# Reading a Binder Interface on Nosema Dynein Light Chain

## How the starting design sits

The target is a dynein light chain from the microsporidian *Nosema*. Dynein light chains are small subunits of the dynein motor complex.

Target sequence: MSDAQSVKEDKKESKEEPKNDEPVIEFDKSKKFPEEIKEEVRKALLPMLSKPSPTTISKNLVSMLNKKFGNGWNVVTGGHFSGSFTYIEGFYTECKVKDLVISIFKIYIPQK

The binder is a 94-residue minibinder built largely from β-strands.

Starting design: QVVIPAFTLNADGSLTENPVTIVPEPGGSVEFVQELTDEDGNTVSLVISLSEDDDGEVEMDFELLDDDDNPIPFTVKDGSFEDAVRAAVAVLRQ

Here is the predicted structure of the unmutated complex.
Amino acid sequence: MSDAQSVKEDKKESKEEPKNDEPVIEFDKSKKFPEEIKEEVRKALLPMLSKPSPTTISKNLVSMLNKKFGNGWNVVTGGHFSGSFTYIEGFYTECKVKDLVISIFKIYIPQK
Amino acid sequence: QVVIPAFTLNADGSLTENPVTIVPEPGGSVEFVQELTDEDGNTVSLVISLSEDDDGEVEMDFELLDDDDNPIPFTVKDGSFEDAVRAAVAVLRQ
């Protein structure tokens, strides 16, 4: 507890990680999911996090994912829910940001 | 527990069904969006909102949005998700 608390209680020395209010986007580490797609999801989420809206999040992610990674994407966003989804193996993940949970998954679209 | 027969609009105008099951928790809400794109690239987004009030009743509400998030008027005849999707497809084809 060095650098105690001076006037600038923020003078903890050193140590430190920056103090910032940056929202943390946490993907479920137990799910296999392509890292390139996670990166695009993070990029699309960042501008929405100052004023997060489940509708805007779901709409913008689905649109970006369908455009960049092929059709069949679904995004479900909410604070309190559980769900059961069918998806292509390796193409389901969840992420959490603030008090929202975002389920992201791709379904198979049959070709005729 | 709500089973939603989610649909994807194929390029040939047909729908592919992929049901999902969602259970809102008490006091919570969930937003699910279906993006519908026609063969000319015109897109609308059908927003499905699920919520459970303190009495355990689940409400399902539908909203149709254009690319700028502006509401588009539409009528959902029976309040079902399938009817909402078909109404949204009819709007897209106008």

Every structure and every outcome here is computed, not measured, so experiments could disagree.

In the starting model, binder strands 2 and 3 do much of the work. On strand 2, Thr21 and Val23 form backbone-to-backbone hydrogen bonds with target Ser84 and Ser82, while Val20 and Ile22 pack on target Phe85. On strand 3, Phe32 covers target Asn74 and Val76, and Glu31 lies against target Pro54 and Thr55. Nearby, binder residues Val33, Ser45, Leu65 and Asp69 gather around target Lys59, and Asp69 forms a salt bridge with it.

Each mutant below is compared with the incumbent, the best design so far, and replaces it only if the prediction improves.

## Strands 2 and 3 across the target's β-strands

The first mutant is I22M/F32V, with one mutation on strand 2 and one on strand 3. It is strongly disfavored by the calculation, so the starting design remains the incumbent. Ile22 packs on target Val76 and Phe85, and Phe32 on Asn74 and Val76. The mutant's pose is too uncertain to read new contacts. Val is much smaller than Phe and probably covers less of the target at position 32, but the Met22 mutation may share the blame.

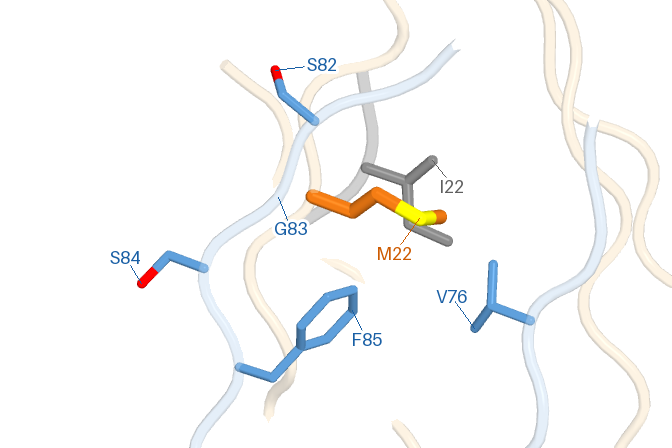
Close-up of I22M, with the old side chain in gray, the new one in orange and target residues, including Val76 and Phe85, in blue. Each close-up shows one of several predicted models, with close polar atoms joined by dashes; the text goes by what most predictions agree on, which may be fewer bonds.

The next mutant, V23E/E25Q, changes the end of strand 2 and the loop after it. It is predicted to be tolerated, with no real change, and is not carried forward. Glu23 keeps the backbone pairing with target Ser82 and adds a hydrogen bond to that residue. Gln25 keeps its backbone bond to His80 and its packing on His80 and Phe81. Gln is close to Glu in size, which may be why these contacts persist.

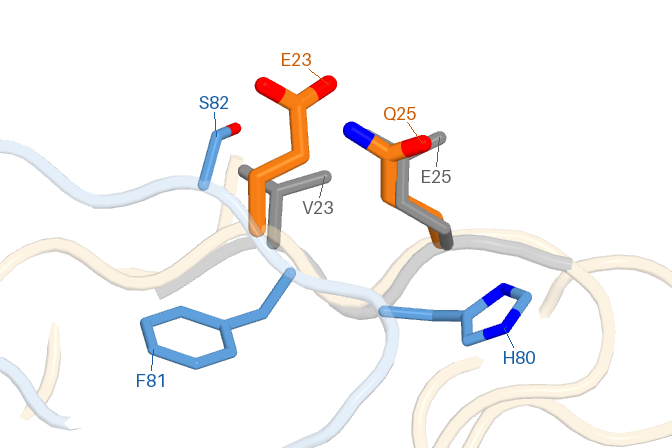
Close-up of V23E/E25Q beside target His80, Phe81 and Ser82.

T21H/V33D pairs a strand 2 mutation with one on strand 3. The mutant is inferior by the score, and the incumbent stays. Thr21 contributes a backbone pairing with target Ser84, while Val33 packs on Ser58 and Lys59. No replacement contacts can be read with confidence. A charged Asp is probably a poor substitute for Val's nonpolar packing, though His21 could also contribute to the loss.

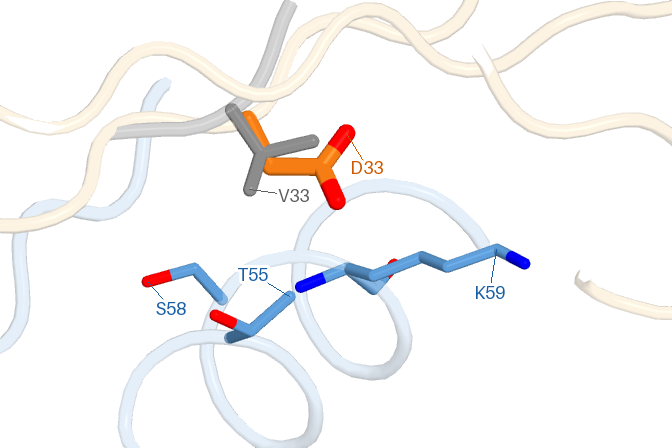
Close-up of V33D near target Thr55, Ser58 and Lys59.

V20I/E25A returns to strand 2 and its following loop. The calculation puts it level with the incumbent, which is kept. Ile20 still packs on target Phe85 and Phe105, as Val20 does. Ala25 keeps the backbone bond to His80 and the packing there, but loses contact with Phe81. Val and Ile are both nonpolar and similar in shape, which plausibly makes that exchange gentle.

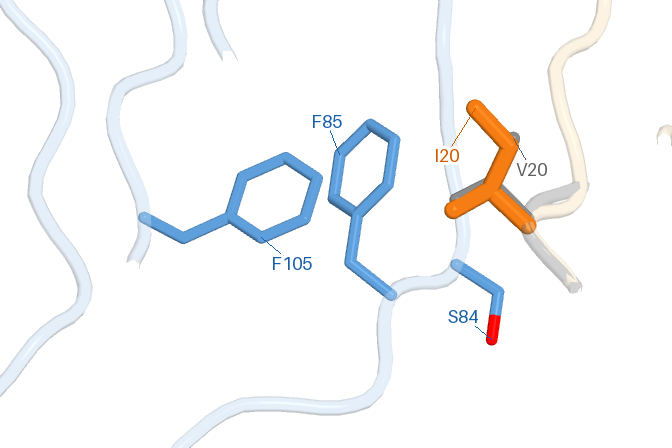
Close-up of V20I facing target Ser84, Phe85 and Phe105.

E31Q/F32L changes two neighbors on strand 3. The modelled interface deteriorates, and the mutant is set aside. Glu31 packs on target Pro54 and Thr55, hydrogen-bonds to Thr55, and uses its backbone to reach Ser58 and Thr77. Phe32 covers Asn74 and Val76. The mutant's own contacts are unclear. Leu lacks the aromatic ring of Phe, a likely cost at position 32, but the pair cannot show how much Gln31 matters.

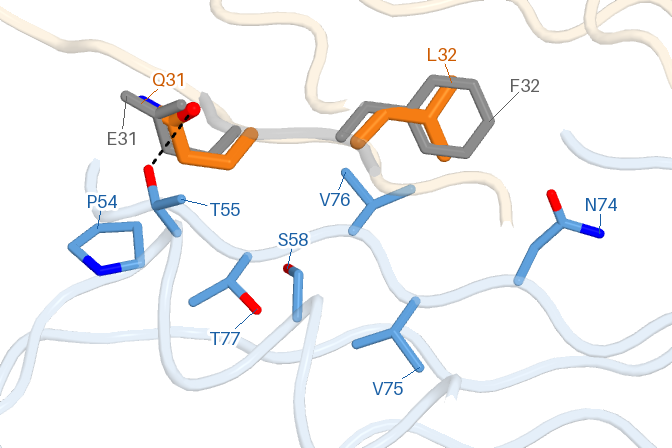
Close-up of E31Q/F32L with target Pro54, Thr55, Asn74 and Val76 among the residues drawn.

V20I/V30A combines the strand 2 mutation seen above with a smaller residue on strand 3. It scores about the same as the incumbent, which remains in place. Ile20 holds on to target Phe85 but no longer packs on Phe105. Ala30 still touches Phe81, and binder Ile22 now packs there too. That extra contact may offset what is lost.

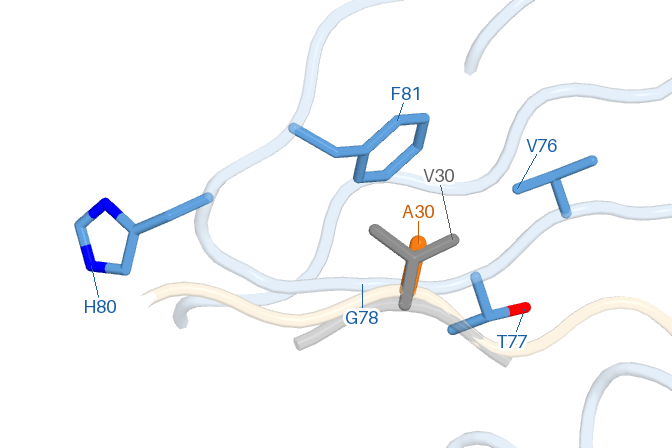
Close-up of V30A near target Val76, Thr77, Gly78, His80 and Phe81.

V30I/E31Q again changes adjacent strand 3 positions. This mutant is predicted to be damaging, and the incumbent is unchanged. Val30 packs on target Phe81, while Glu31 makes the Pro54, Thr55, Ser58 and Thr77 contacts described earlier. With no trustworthy pose for the mutant, the contacts do not explain the drop or assign it to either mutation.

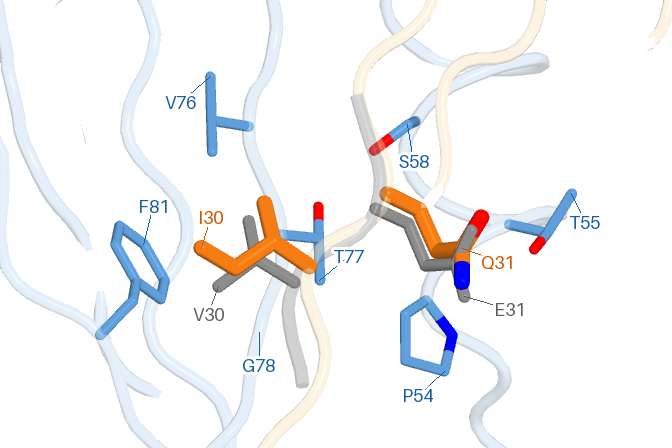
Close-up of V30I/E31Q with target Pro54, Thr55, Thr77 and Phe81 among the residues drawn.

## Strands 3 and 4 beside Lys59

V33Y/V47Y places a Tyr on each of two strands. It is far inferior by the score, and the incumbent stays. Val33 packs on target Ser58 and Lys59, and Val47 on Thr55. The model gives no dependable view of either Tyr. Both are much bulkier than Val, so crowding is a reasonable suspicion, though the two positions cannot be separated.

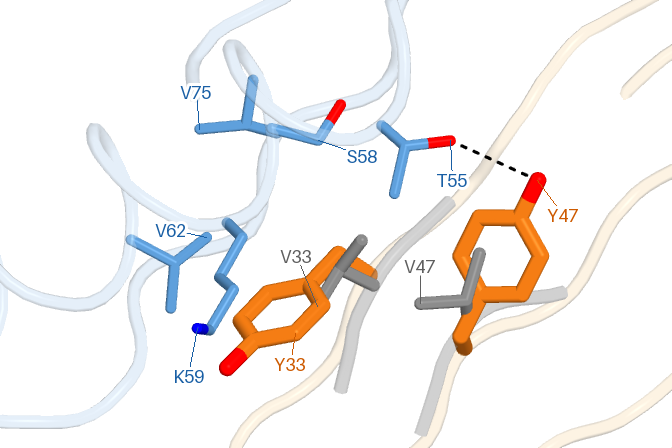
Close-up of V33Y/V47Y around target Thr55, Ser58, Lys59, Val62 and Val75.

## Strand 3 and the loop at position 69

E31F/D69N joins a strand 3 mutation to one in the loop near Lys59. The calculation neither favors nor disfavors it, and it is not adopted. Phe31 keeps packing on target Pro54 and the backbone pairing with Thr77, but loses the contacts with Thr55 and Ser58. Asn69 replaces a salt bridge to Lys59 with a hydrogen bond, and the backbone of binder Asp67 adds another. These gains may balance the losses.

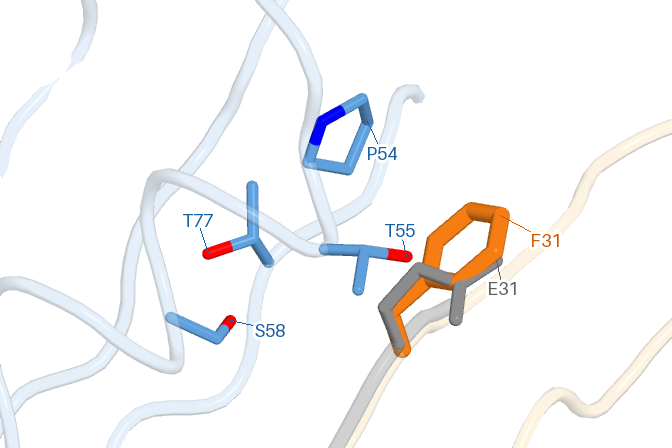
Close-up of E31F by target Pro54, Thr55, Ser58 and Thr77.

I22H/E31W changes strand 2 and strand 3 together. It is predicted to be highly damaging, so the incumbent holds. Ile22 packs on target Val76 and Phe85, and Glu31 works around Pro54 and Thr55. The replacements have no reliable placement. His is more polar than Ile, a plausible cost beside those nonpolar neighbors, but Trp31 may matter as well.

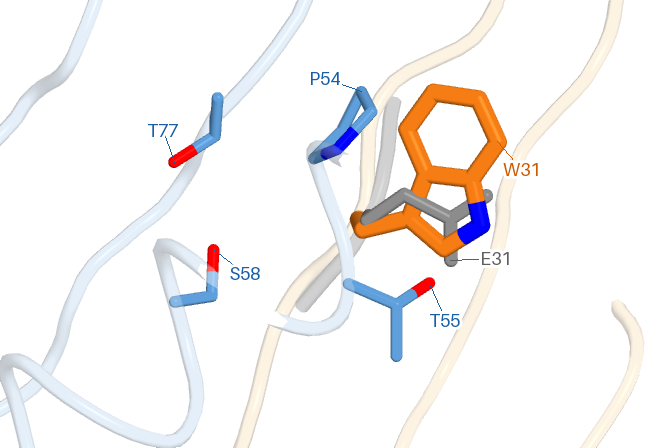
Close-up of E31W by target Pro54, Thr55, Ser58 and Thr77.

F32W/D69Y places larger aromatic residues on strand 3 and in the loop. It is strongly favored by the calculation and becomes the new incumbent. Trp32 still packs on target Val76 and now hydrogen-bonds to Asn74. Tyr69 gives up Asp69's salt bridge with Lys59, but packs on both Thr56 and Lys59 and hydrogen-bonds to the backbone of Asn60. Elsewhere, binder Val30 reaches Val76, Val33 pairs through its backbone with Val75, and Ser45 hydrogen-bonds to Lys59. Both new side chains combine aromatic surface with a polar group, which may suit these mixed surroundings; their separate shares are unknown.

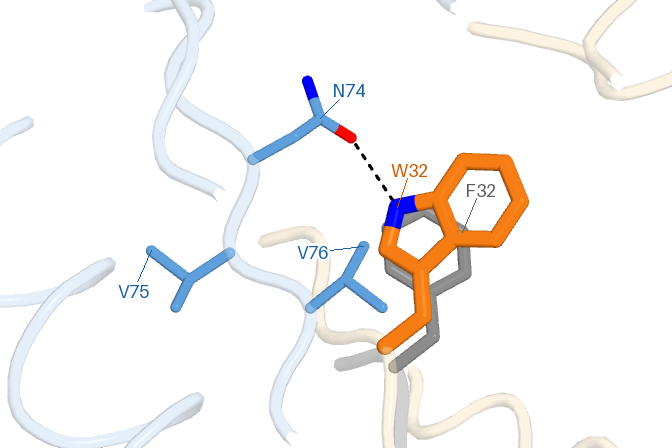
Close-up of F32W against target Asn74, Val75 and Val76.

## The outer strands and their loops

T8F/E31R, on strands 1 and 3, starts from that new incumbent. It is superior by the score and is carried forward. Thr8 packs on target Ile107 and Ile109; Phe8 packs on Ile107 and Asn74. Arg31 keeps the packing on Pro54 and Thr55 and the backbone bonds to Ser58 and Thr77, but not the hydrogen bond to Thr55. Some contacts made by binder Ile22, Glu25 and Gln34 also disappear. Phe's larger nonpolar surface may help beside Ile107, though the mutations are not tested apart.

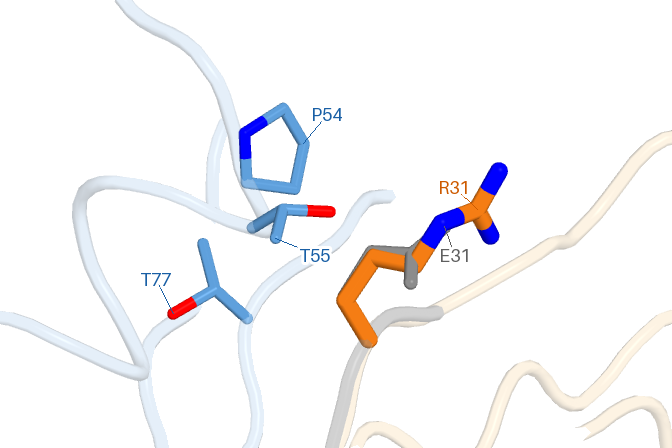
Close-up of E31R beside target Pro54, Thr55 and Thr77.

L65A/D67P changes strand 5 and the loop beyond it. The modelled interface deteriorates severely, and the incumbent is retained. Leu65 packs on target Lys59, whereas Ala65 leaves only a faint contact. Asp67 touches Lys59 weakly, and Pro67 has no lasting contact. Binder Glu35 loses its contacts with Ser63, and Ser45 its hydrogen bond to Lys59, outweighing small gains by Glu25 and Val47. Ala's small side chain probably leaves Lys59 less covered, but Pro67 may also contribute.

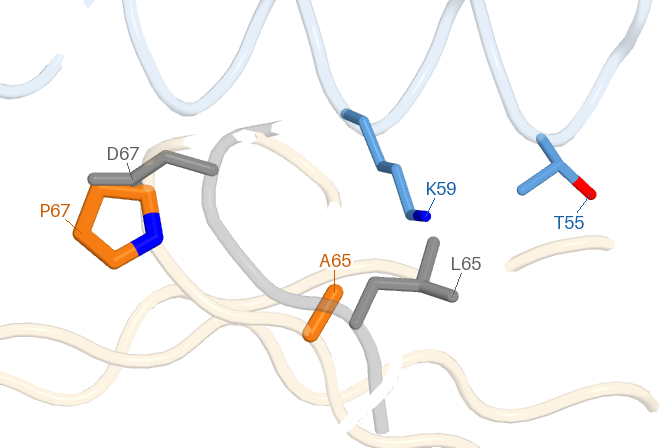
Close-up of L65A/D67P at target Thr55 and Lys59.

L50F/Y69I combines a strand 4 mutation with one in the loop. It comes out nearly even with the incumbent, which is kept. Position 50 has no steady target contact before or after. Ile69 still packs on target Thr56 and Lys59. Binder Glu35 and Asp67 gain salt bridges to Lys59, while Leu65 loses its packing there and Asp66 its backbone hydrogen bond. The new charge pairs may compensate for those losses.

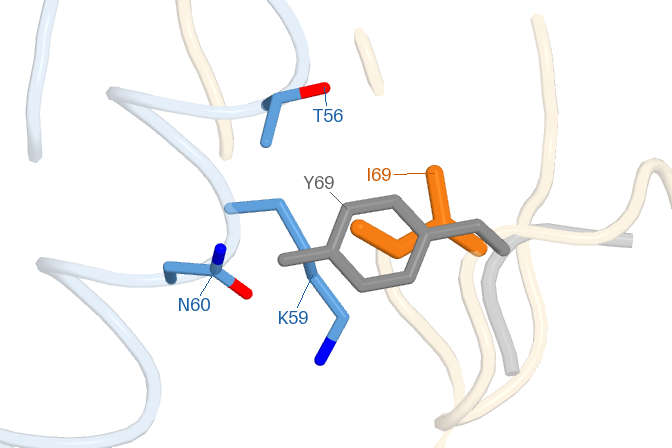
Close-up of Y69I near target Thr56, Lys59 and Asn60.

## Back across strands 2, 3 and 4

V30L/S45I enlarges side chains on strands 3 and 4. It is heavily disfavored by the calculation, and the incumbent survives. Val30 packs on target Val76, Thr77, Gly78 and Phe81; Leu30 keeps Val76 and Gly78, adds Gly79, and loses the other two. Ser45 packs on and hydrogen-bonds to Lys59, but Ile45 makes no steady contact. Ile's side chain cannot form that hydrogen bond, a likely part of the cost, alongside whatever Leu30 contributes.

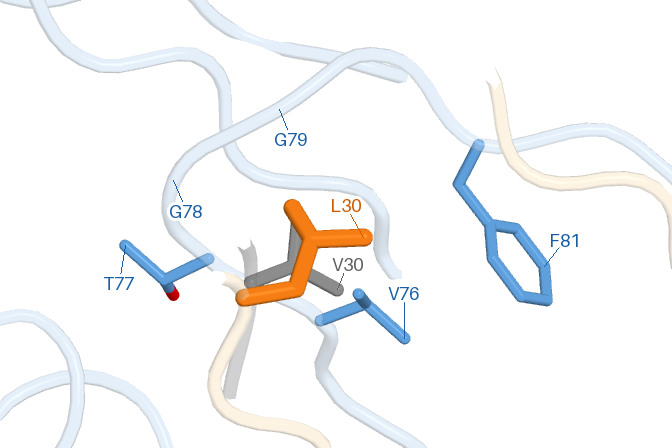
Close-up of V30L facing target Val76, Thr77, Gly78, Gly79 and Phe81.

N18E/R31E changes strand 2 and returns position 31 to its starting residue. It is predicted to be advantageous and becomes the incumbent. Glu31 retains Arg31's packing on target Pro54 and Thr55 and its backbone bonds to Ser58 and Thr77, and regains the hydrogen bond to Thr55. That added polar contact may help. At position 18, packing on Thr86 fades to a slight touch, so the contacts offer no clear benefit from Glu18.

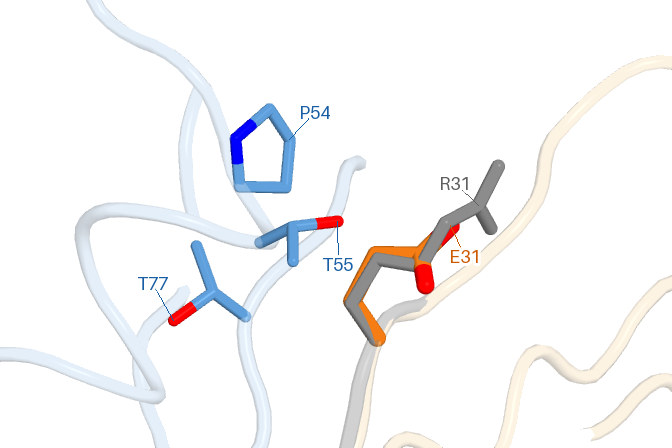
Close-up of R31E beside target Pro54, Thr55 and Thr77.

## The finished design

This last mutant is the overall best, and the calculation ranks it far above the starting design. It differs from the start by T8F, N18E, F32W and D69Y.

Final design: QVVIPAFFLNADGSLTEEPVTIVPEPGGSVEWVQELTDEDGNTVSLVISLSEDDDGEVEMDFELLDDDYNPIPFTVKDGSFEDAVRAAVAVLRQ

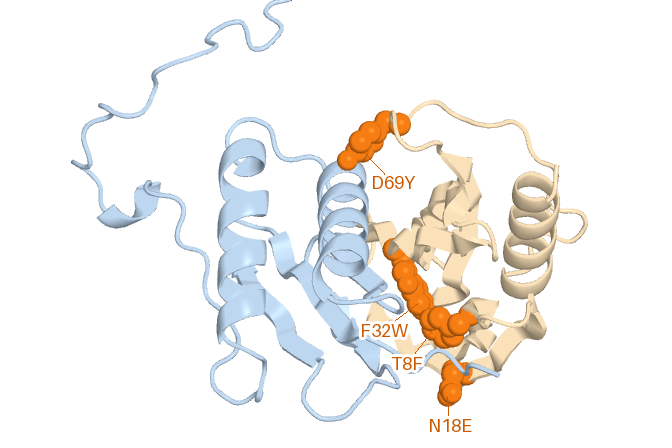
The whole final complex, with the target in pale blue, the binder in pale orange and the side chains that differ from the start as orange spheres.

## What this target wants from a binder

The predictions favor a broad aromatic residue at position 32, over target Val76 and beside Asn74. Trp appears in the strongest advance, while mutants with Val or Leu there fall behind, though always with a second mutation. Position 22 seems to want Ile against Val76 and Phe85: both mutants that alter it do much worse, again in company.

Around target Lys59, the predictions favor several modest contacts working together: Val at 33, Ser at 45 and Leu at 65, with Tyr at 69. Tyr69 is not uniquely required, since Ile fares similarly alongside L50F. Bulk or charge at 33, a nonpolar residue at 45 and a trimmed side chain at 65 all appear in losing pairs and are best avoided.

At position 31, Glu combines packing on Pro54 and Thr55 with a hydrogen bond to Thr55. Gln appears in two losing pairs, yet Arg sits in a winning one, so charge alone does not settle the matter. Val suits position 30; Ala is tolerated, while Ile and Leu occur in mutants that do worse. Phe at 8 looks promising beside Ile107, and Glu at 18 is acceptable without a clear contact-based reason. Positions 20, 23 and 25 appear more forgiving, at least for the mutations tried.